Scientist: The target is a nuclear transport factor 2 family protein from Pseudomonadota: MTAEHMRRAIHAIFEAYQDDDRETVERYIAEDFSFTSPYDDAIDRAAYFERCWPNHKTLNSMAVERIFIDGDSAYVTYTGRNMSGRAFRNTEYFTFNGGKIASIEVYFGPEYKDGHMLPAEIRHPNRMN

The starting minibinder is: MLTPENQELLDLAEAKAPELPGLVKEAREAMEANPDRDLSEPVMYNLMQFIADAETKEQRRKAVKVIIEIFSGN

Modelled complex:
């Protein structure tokens, strides 16, 4: 899979996530897709759409900042704002196989409000997915 | 019957949006219709934060509507 195709897929996924476009996400991910975050350890495609996909409705915006590609893998840094106006910066690691996204792993950054980092909540995550 | 966490979210919505009893009722109905809805911790955290931080009538309405959308099997 070429670097150009991987960049296109990454941008399409982030756009589809913001646009409530599950059908597009389903076309870009593999049948055996695996998703990992601080709260979900290698969950499958069905579990991702039940548990995690709804989080897109809690965000106002996302912006992809950087894409670094190495072979059939990519690291993506991006910013987002939730509907409360809290900002965050995350990294996601993508793997590709057979022309599709095979896995995503999310690494959380902290939340910010009015330019100041918010302290992490002991009982609540400081990051959404 | 709501889970404790879903009841906490609904109680927060009722407390924060007393002028929107119809929408709050819709949120309860959506939750009761989908009692096995399995949402990740970030989703629940963000819903609670959105309603807790809503300062305008428009923000409060939007927060309750997002709860309805998510629990209705989006």
């Amino acid at each position: 899979m070429t670097a150009e195709h991987m960049r296109r897929a990454i941008h399409a996924i982030f756009e589809a996530y913001q646009d409530d476009d599950r059908e597009t996400v389903e076309r870009y991910i593999a049948e055996d897709f695996s998703f990992t975050s601080p709260y979900d350890d290698a969950i499958d495609r069905a579990a991702y759409f039940e548990r995690c996909w709804p989080n897109h409705k809690t965000l106002n915006s996302m912006a992809v900042e950087r894409i670094f590609i190495d072979g059939d893998s990519a690291y993506v840094t991006y910013t987002g704002r939730n509907m409360s106006g809290r900002a965050f910066r995350n990294t996601e690691y993508f793997t590709f196989n057979g022309g599709k996204i095979a896995s995503i792993e999310v690494y959380f950054g902290p939340e910010y409000k009015d330019g100041h980092m918010l302290p992490a909540e002991i009982r609540h995550p400081n990051r959404m997915n | 019957m709501l889970t404790p966490e879903n009841q906490e979210l609904l109680d927060l919505a009722e407390a924060k949006a007393p002028e929107l009893p119809g929408l709050v009722k819709e949120a309860r109905e959506a939750m009761e219709a989908n009692p096995d809805r399995d949402l990740s911790e970030p989703v629940m955290y963000n819903l609670m934060q959105f309603i807790a931080d809503a300062e305008t009538k428009e923000q409060r309405r939007k927060a309750v509507k997002v709860i309805i959308e998510i629990f209705s099997g989006n």

Colleague: Every structure and outcome here comes from computed predictions, not from measurements.

Scientist: Is the V43Q variant worse at binding than the starting design?

Colleague: Yes, it is predicted to be far worse. V43, on binder helix 3, rests against target P54 and N55. Glutamine has no reliably modelled position, but a longer, polar side chain probably fits that spot poorly. The start remains the parent sequence.

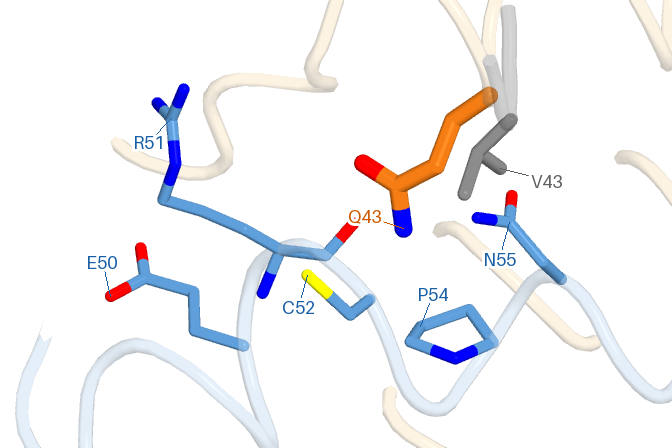
V43Q near target P54 and N55, with the old side chain gray, the new one orange and target residues blue. These views use one predicted model apiece and draw its polar contacts as dashes; only those that persist from model to model count as bonds in the text.

Scientist: Say we put F50W into the binder. Gain, loss, or no real change?

Colleague: A predicted gain. On helix 3, phenylalanine touches target M83. Tryptophan keeps that contact, reaches target T58 and adds a backbone hydrogen bond to target S84, although binder K62 leaves M83. The larger ring plausibly covers this patch better. F50W joins the parent sequence.

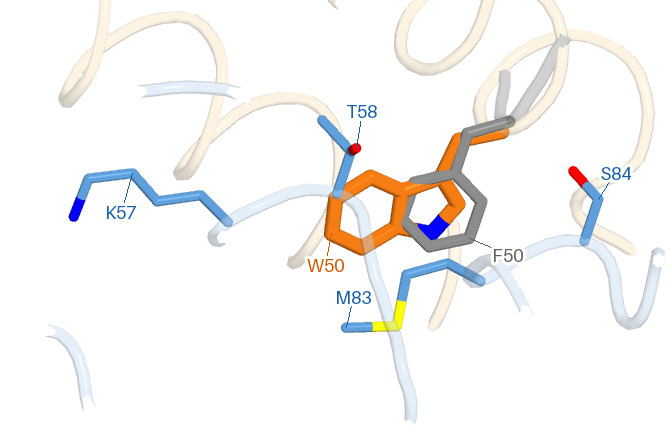
F50W with target T58, M83 and S84.

Scientist: Is it true that A15E would leave binding unaffected?

Colleague: Yes, essentially, in the prediction. Neither residue at this helix 1 position steadily touches the target. Alanine stays.

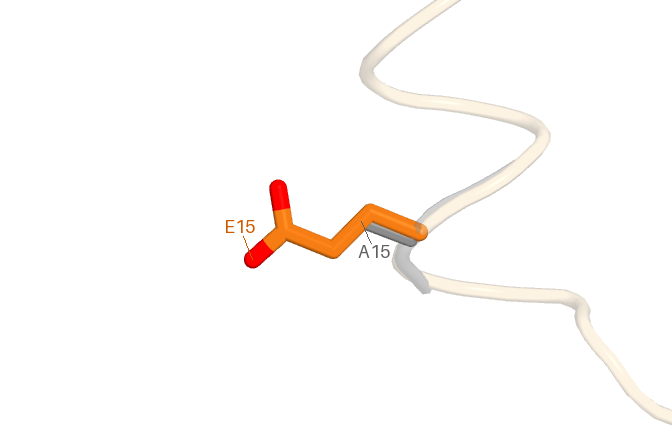
A15E, with no target residue close enough to draw.

Scientist: Is Y45H worse than the parent sequence?

Colleague: No, it is predicted to be equivalent. The helix 3 tyrosine hydrogen-bonds to target R86 and E111 and lies along target R123 through N126. Histidine keeps only E111. New contacts elsewhere may compensate, or the tyrosine's may be worth little. Y45 stays.

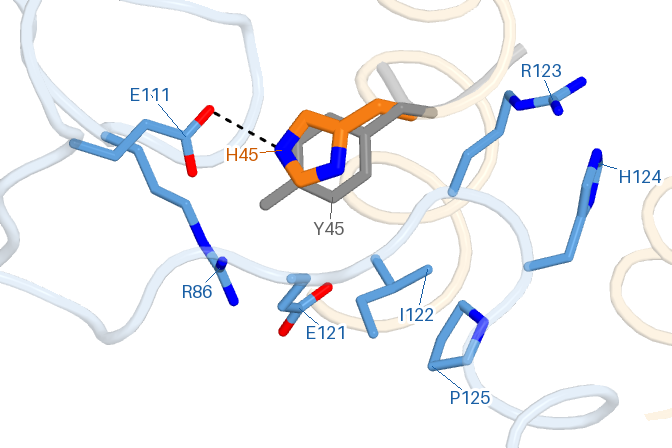
Y45H with target R86, E111 and R123.

Scientist: Say we introduce E8A. Gain, loss, or no real change?

Colleague: No real change is predicted, and it is not kept. This helix 1 glutamate has no lasting target contact to lose, and alanine adds none.

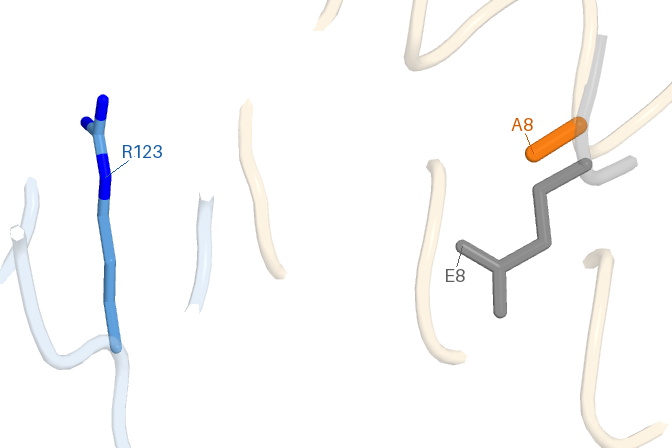
E8A with target R123.

Scientist: Would E8R+L39V+Y45P+M48I leave binding unaffected?

Colleague: No, predicted binding drops sharply, so none is kept. Binder positions 8 and 48 make no steady contact before or after. Loop residue L39 sits against target P54, which valine only grazes. Proline at 45 loses the tyrosine's contacts and, lacking a backbone amide hydrogen, may disturb helix 3. This step cannot separate their effects.

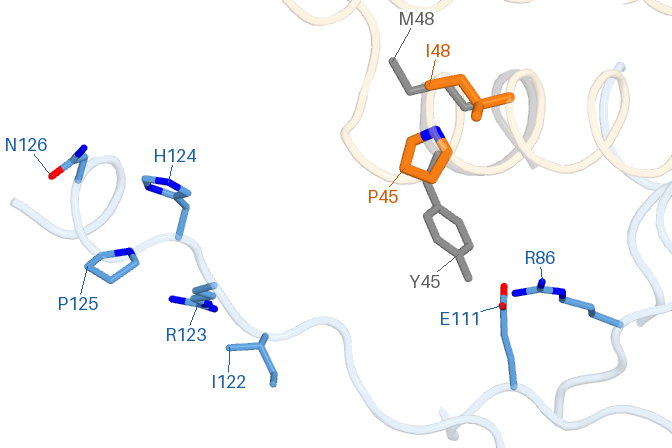
Y45P and M48I with target R86, E111 and R123.

Scientist: Is L39Q worse than the parent sequence?

Colleague: Yes, far worse in the prediction. Glutamine still touches target P54, reaches target R51 and hydrogen-bonds to the backbone of target E50, but binder R37 and D38 lose their hydrogen bonds to E50. Leucine's nonpolar bulk may be what seats this loop, and it stays.

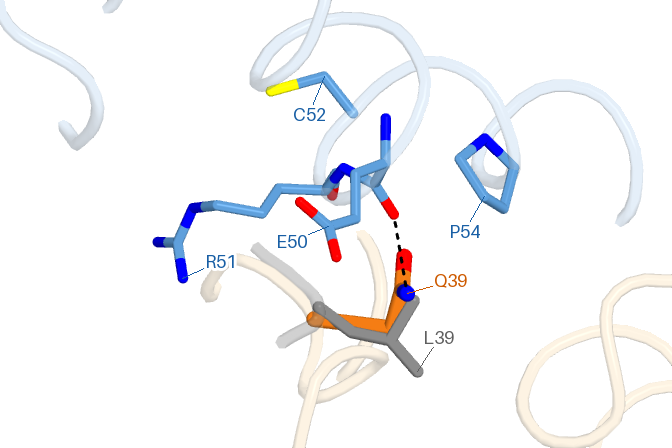
L39Q with target E50, R51 and P54.

Scientist: Suppose the binder carries E69W. Gain, loss, or no real change?

Colleague: No real change is expected. The helix 4 glutamate forms a salt bridge with target K57, whereas tryptophan lies against target P54, H56 and K57. Binder D38 and L39 lose contacts, so the trade seems to even out. E69 stays.

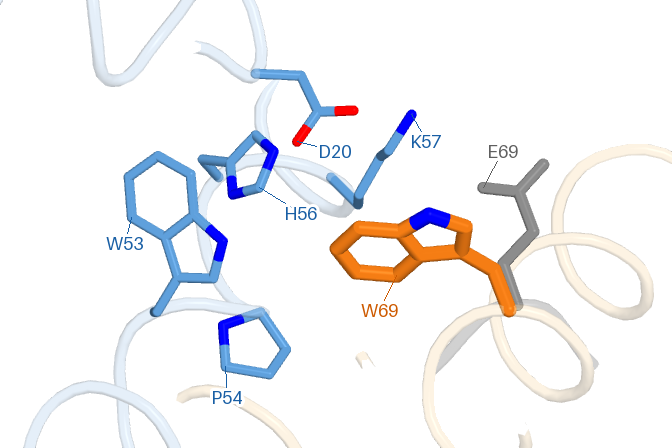
E69W with target P54, H56 and K57.

Scientist: Is it true that D38E would leave binding unaffected?

Colleague: Yes, essentially, as modelled. The loop aspartate forms a salt bridge with target R51 and a backbone hydrogen bond to target E50, but sits near E50's like charge. Glutamate only brushes R51. Losing attraction and repulsion together may cancel out. D38 stays.

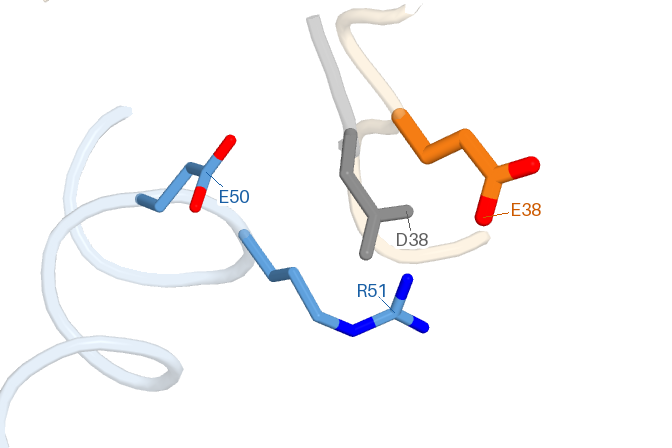
D38E with target E50 and R51.

Scientist: Is the E8K variant worse at binding?

Colleague: No, it is computed to be equivalent. Unlike glutamate, lysine reaches target M128 and hydrogen-bonds to its backbone. A contact so near the chain's end may be too mobile to matter. The parent sequence stands.

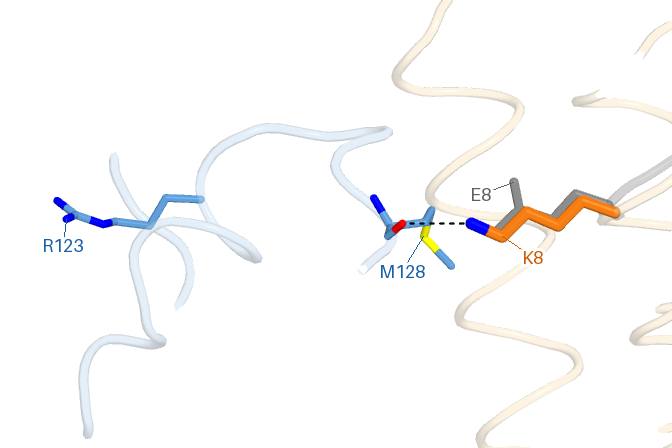
E8K with target R123 and M128.

Scientist: Say we introduce I70Y. Gain, loss, or no real change?

Colleague: A predicted loss. The helix 4 isoleucine nestles against target P54 and K57. Tyrosine keeps both and adds a hydrogen bond to P54's backbone, so the contacts don't explain it. Perhaps the ring is too bulky. I70 stays.

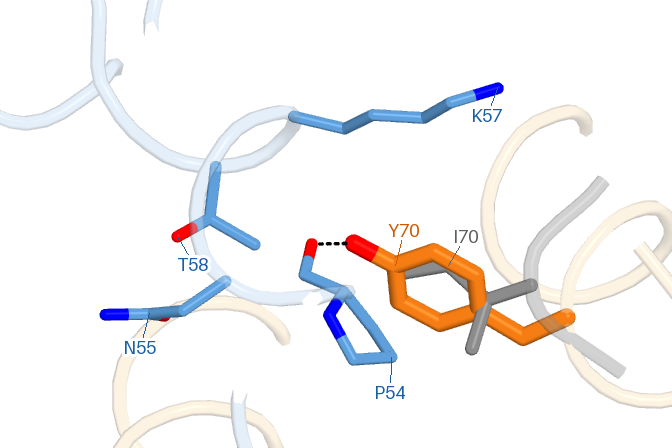
I70Y with target P54 and K57.

Scientist: Would L12V+A15E+E41P+P42L leave binding unaffected?

Colleague: No, predicted binding rises. Positions 12 and 15 on helix 1 still make no steady contact. At the start of helix 3, proline at 41 touches target Y39, as glutamate does. Leucine at 42 keeps target Y39 and F108 and trades target R127 for N55, while binder S40 and N46 each lose hydrogen bonding. Proline often suits a helix's first turn, and leucine may fill the aromatic patch better, but no single substitution can take the credit. All four enter the parent sequence.

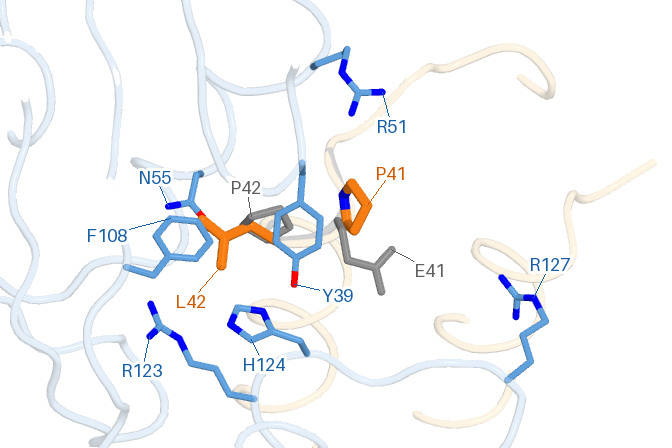
E41P and P42L with target Y39, N55 and F108.

Scientist: Is N46T worse than this parent sequence?

Colleague: Yes, it is predicted to be worse. The helix 3 asparagine hydrogen-bonds to target N55 and N82 and touches target T58. Threonine keeps only T58, probably being too short to reach the others. Binder Y45 also loses its hydrogen bonds. N46 stays.

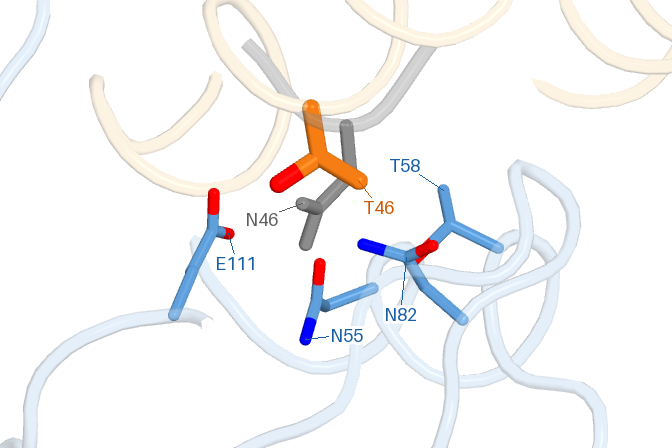
N46T with target N55, T58 and N82.

Scientist: Suppose we make E5S+L42E+M48Y+S72R. Gain, loss, or no real change?

Colleague: No real change in predicted binding. Binder positions 5, 48 and 72 have no stable contacts either way. Glutamate at 42 keeps leucine's partners, adding a hydrogen bond to target N55 and a salt bridge to target R123. The cost of partly burying a charge may offset these, though the other substitutions cloud that reading. None is kept.

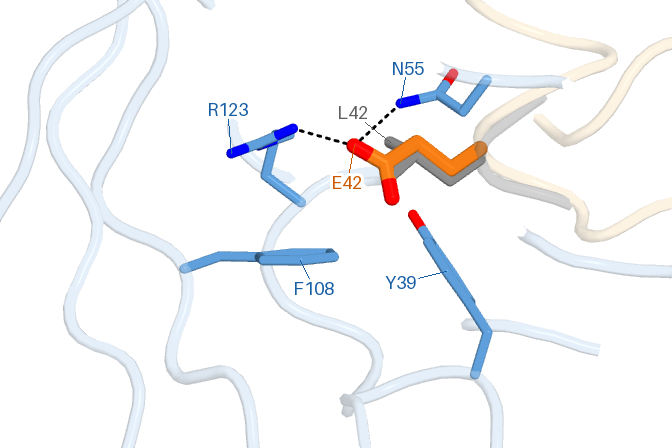
L42E with target Y39, N55, F108 and R123.

Scientist: Is it true that Y45E would leave binding unaffected?

Colleague: Yes, it is predicted to be about the same. Glutamate gives up the hydrogen bonds to target R86 and E111 and only skims target R123. Together with Y45H, this suggests the tyrosine contributes less than its contacts imply. The parent sequence is unchanged.

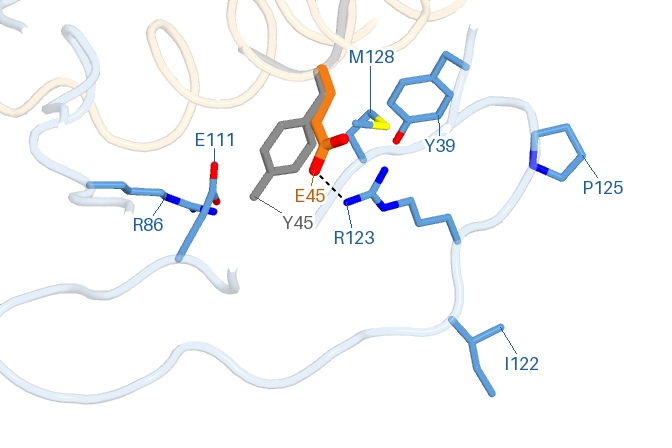
Y45E with target R86, E111 and R123.

Scientist: Is K16E worse than the parent sequence?

Colleague: No, it is modelled as equivalent, and is not kept. Neither charge at this helix 1 position steadily engages the target.

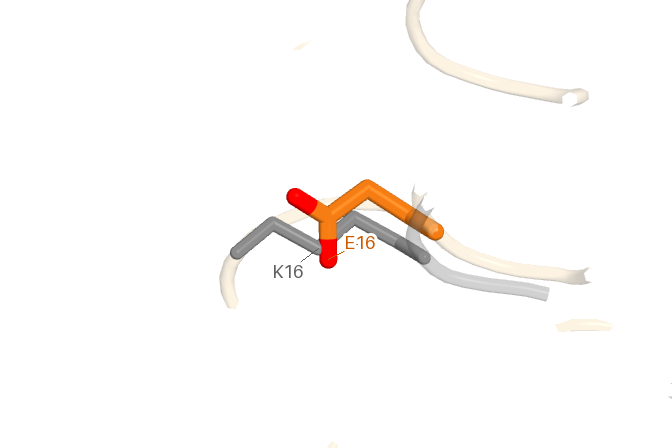
K16E, with no target residue close enough to draw.

Scientist: Which design comes out best overall?

Colleague: The one carrying L12V+A15E+E41P+P42L+F50W, predicted to bind far better than the start, with a confidently modelled interface: MLTPENQELLDVAEEKAPELPGLVKEAREAMEANPDRDLSPLVMYNLMQWIADAETKEQRRKAVKVIIEIFSGN

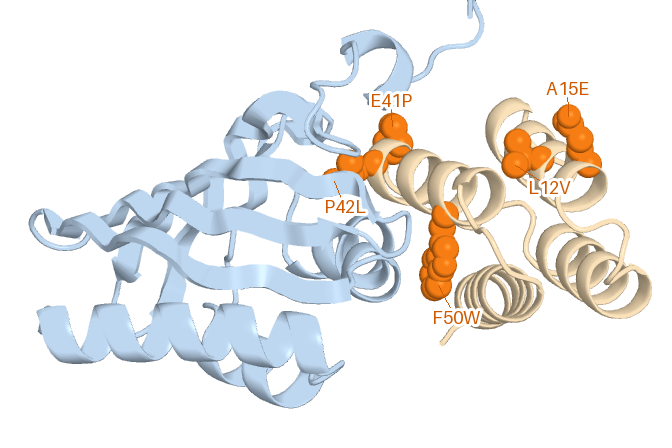
The final complex, with the target pale blue, the binder pale orange and side chains that differ from the start as orange spheres.

Scientist: What does this target want from a binder?

Colleague: The predictions favor modestly sized nonpolar side chains around target P54: binder L39, V43 and I70. Along helix 3, they favor tryptophan at 50 over target T58 and M83, and asparagine at 46 for hydrogen bonds to target N55 and N82. Binder P41 and L42, by target Y39, are favored as part of a group.

Binder positions 38, 45 and 69 tolerate the single substitutions tried, and changing charges on helix 1 offers little alone. The predictions argue against glutamine at 39 or 43, tyrosine at 70, threonine at 46 and, less certainly, proline in the middle of helix 3. Around target P54, they favor preserving the nonpolar fit over adding a hydrogen bond.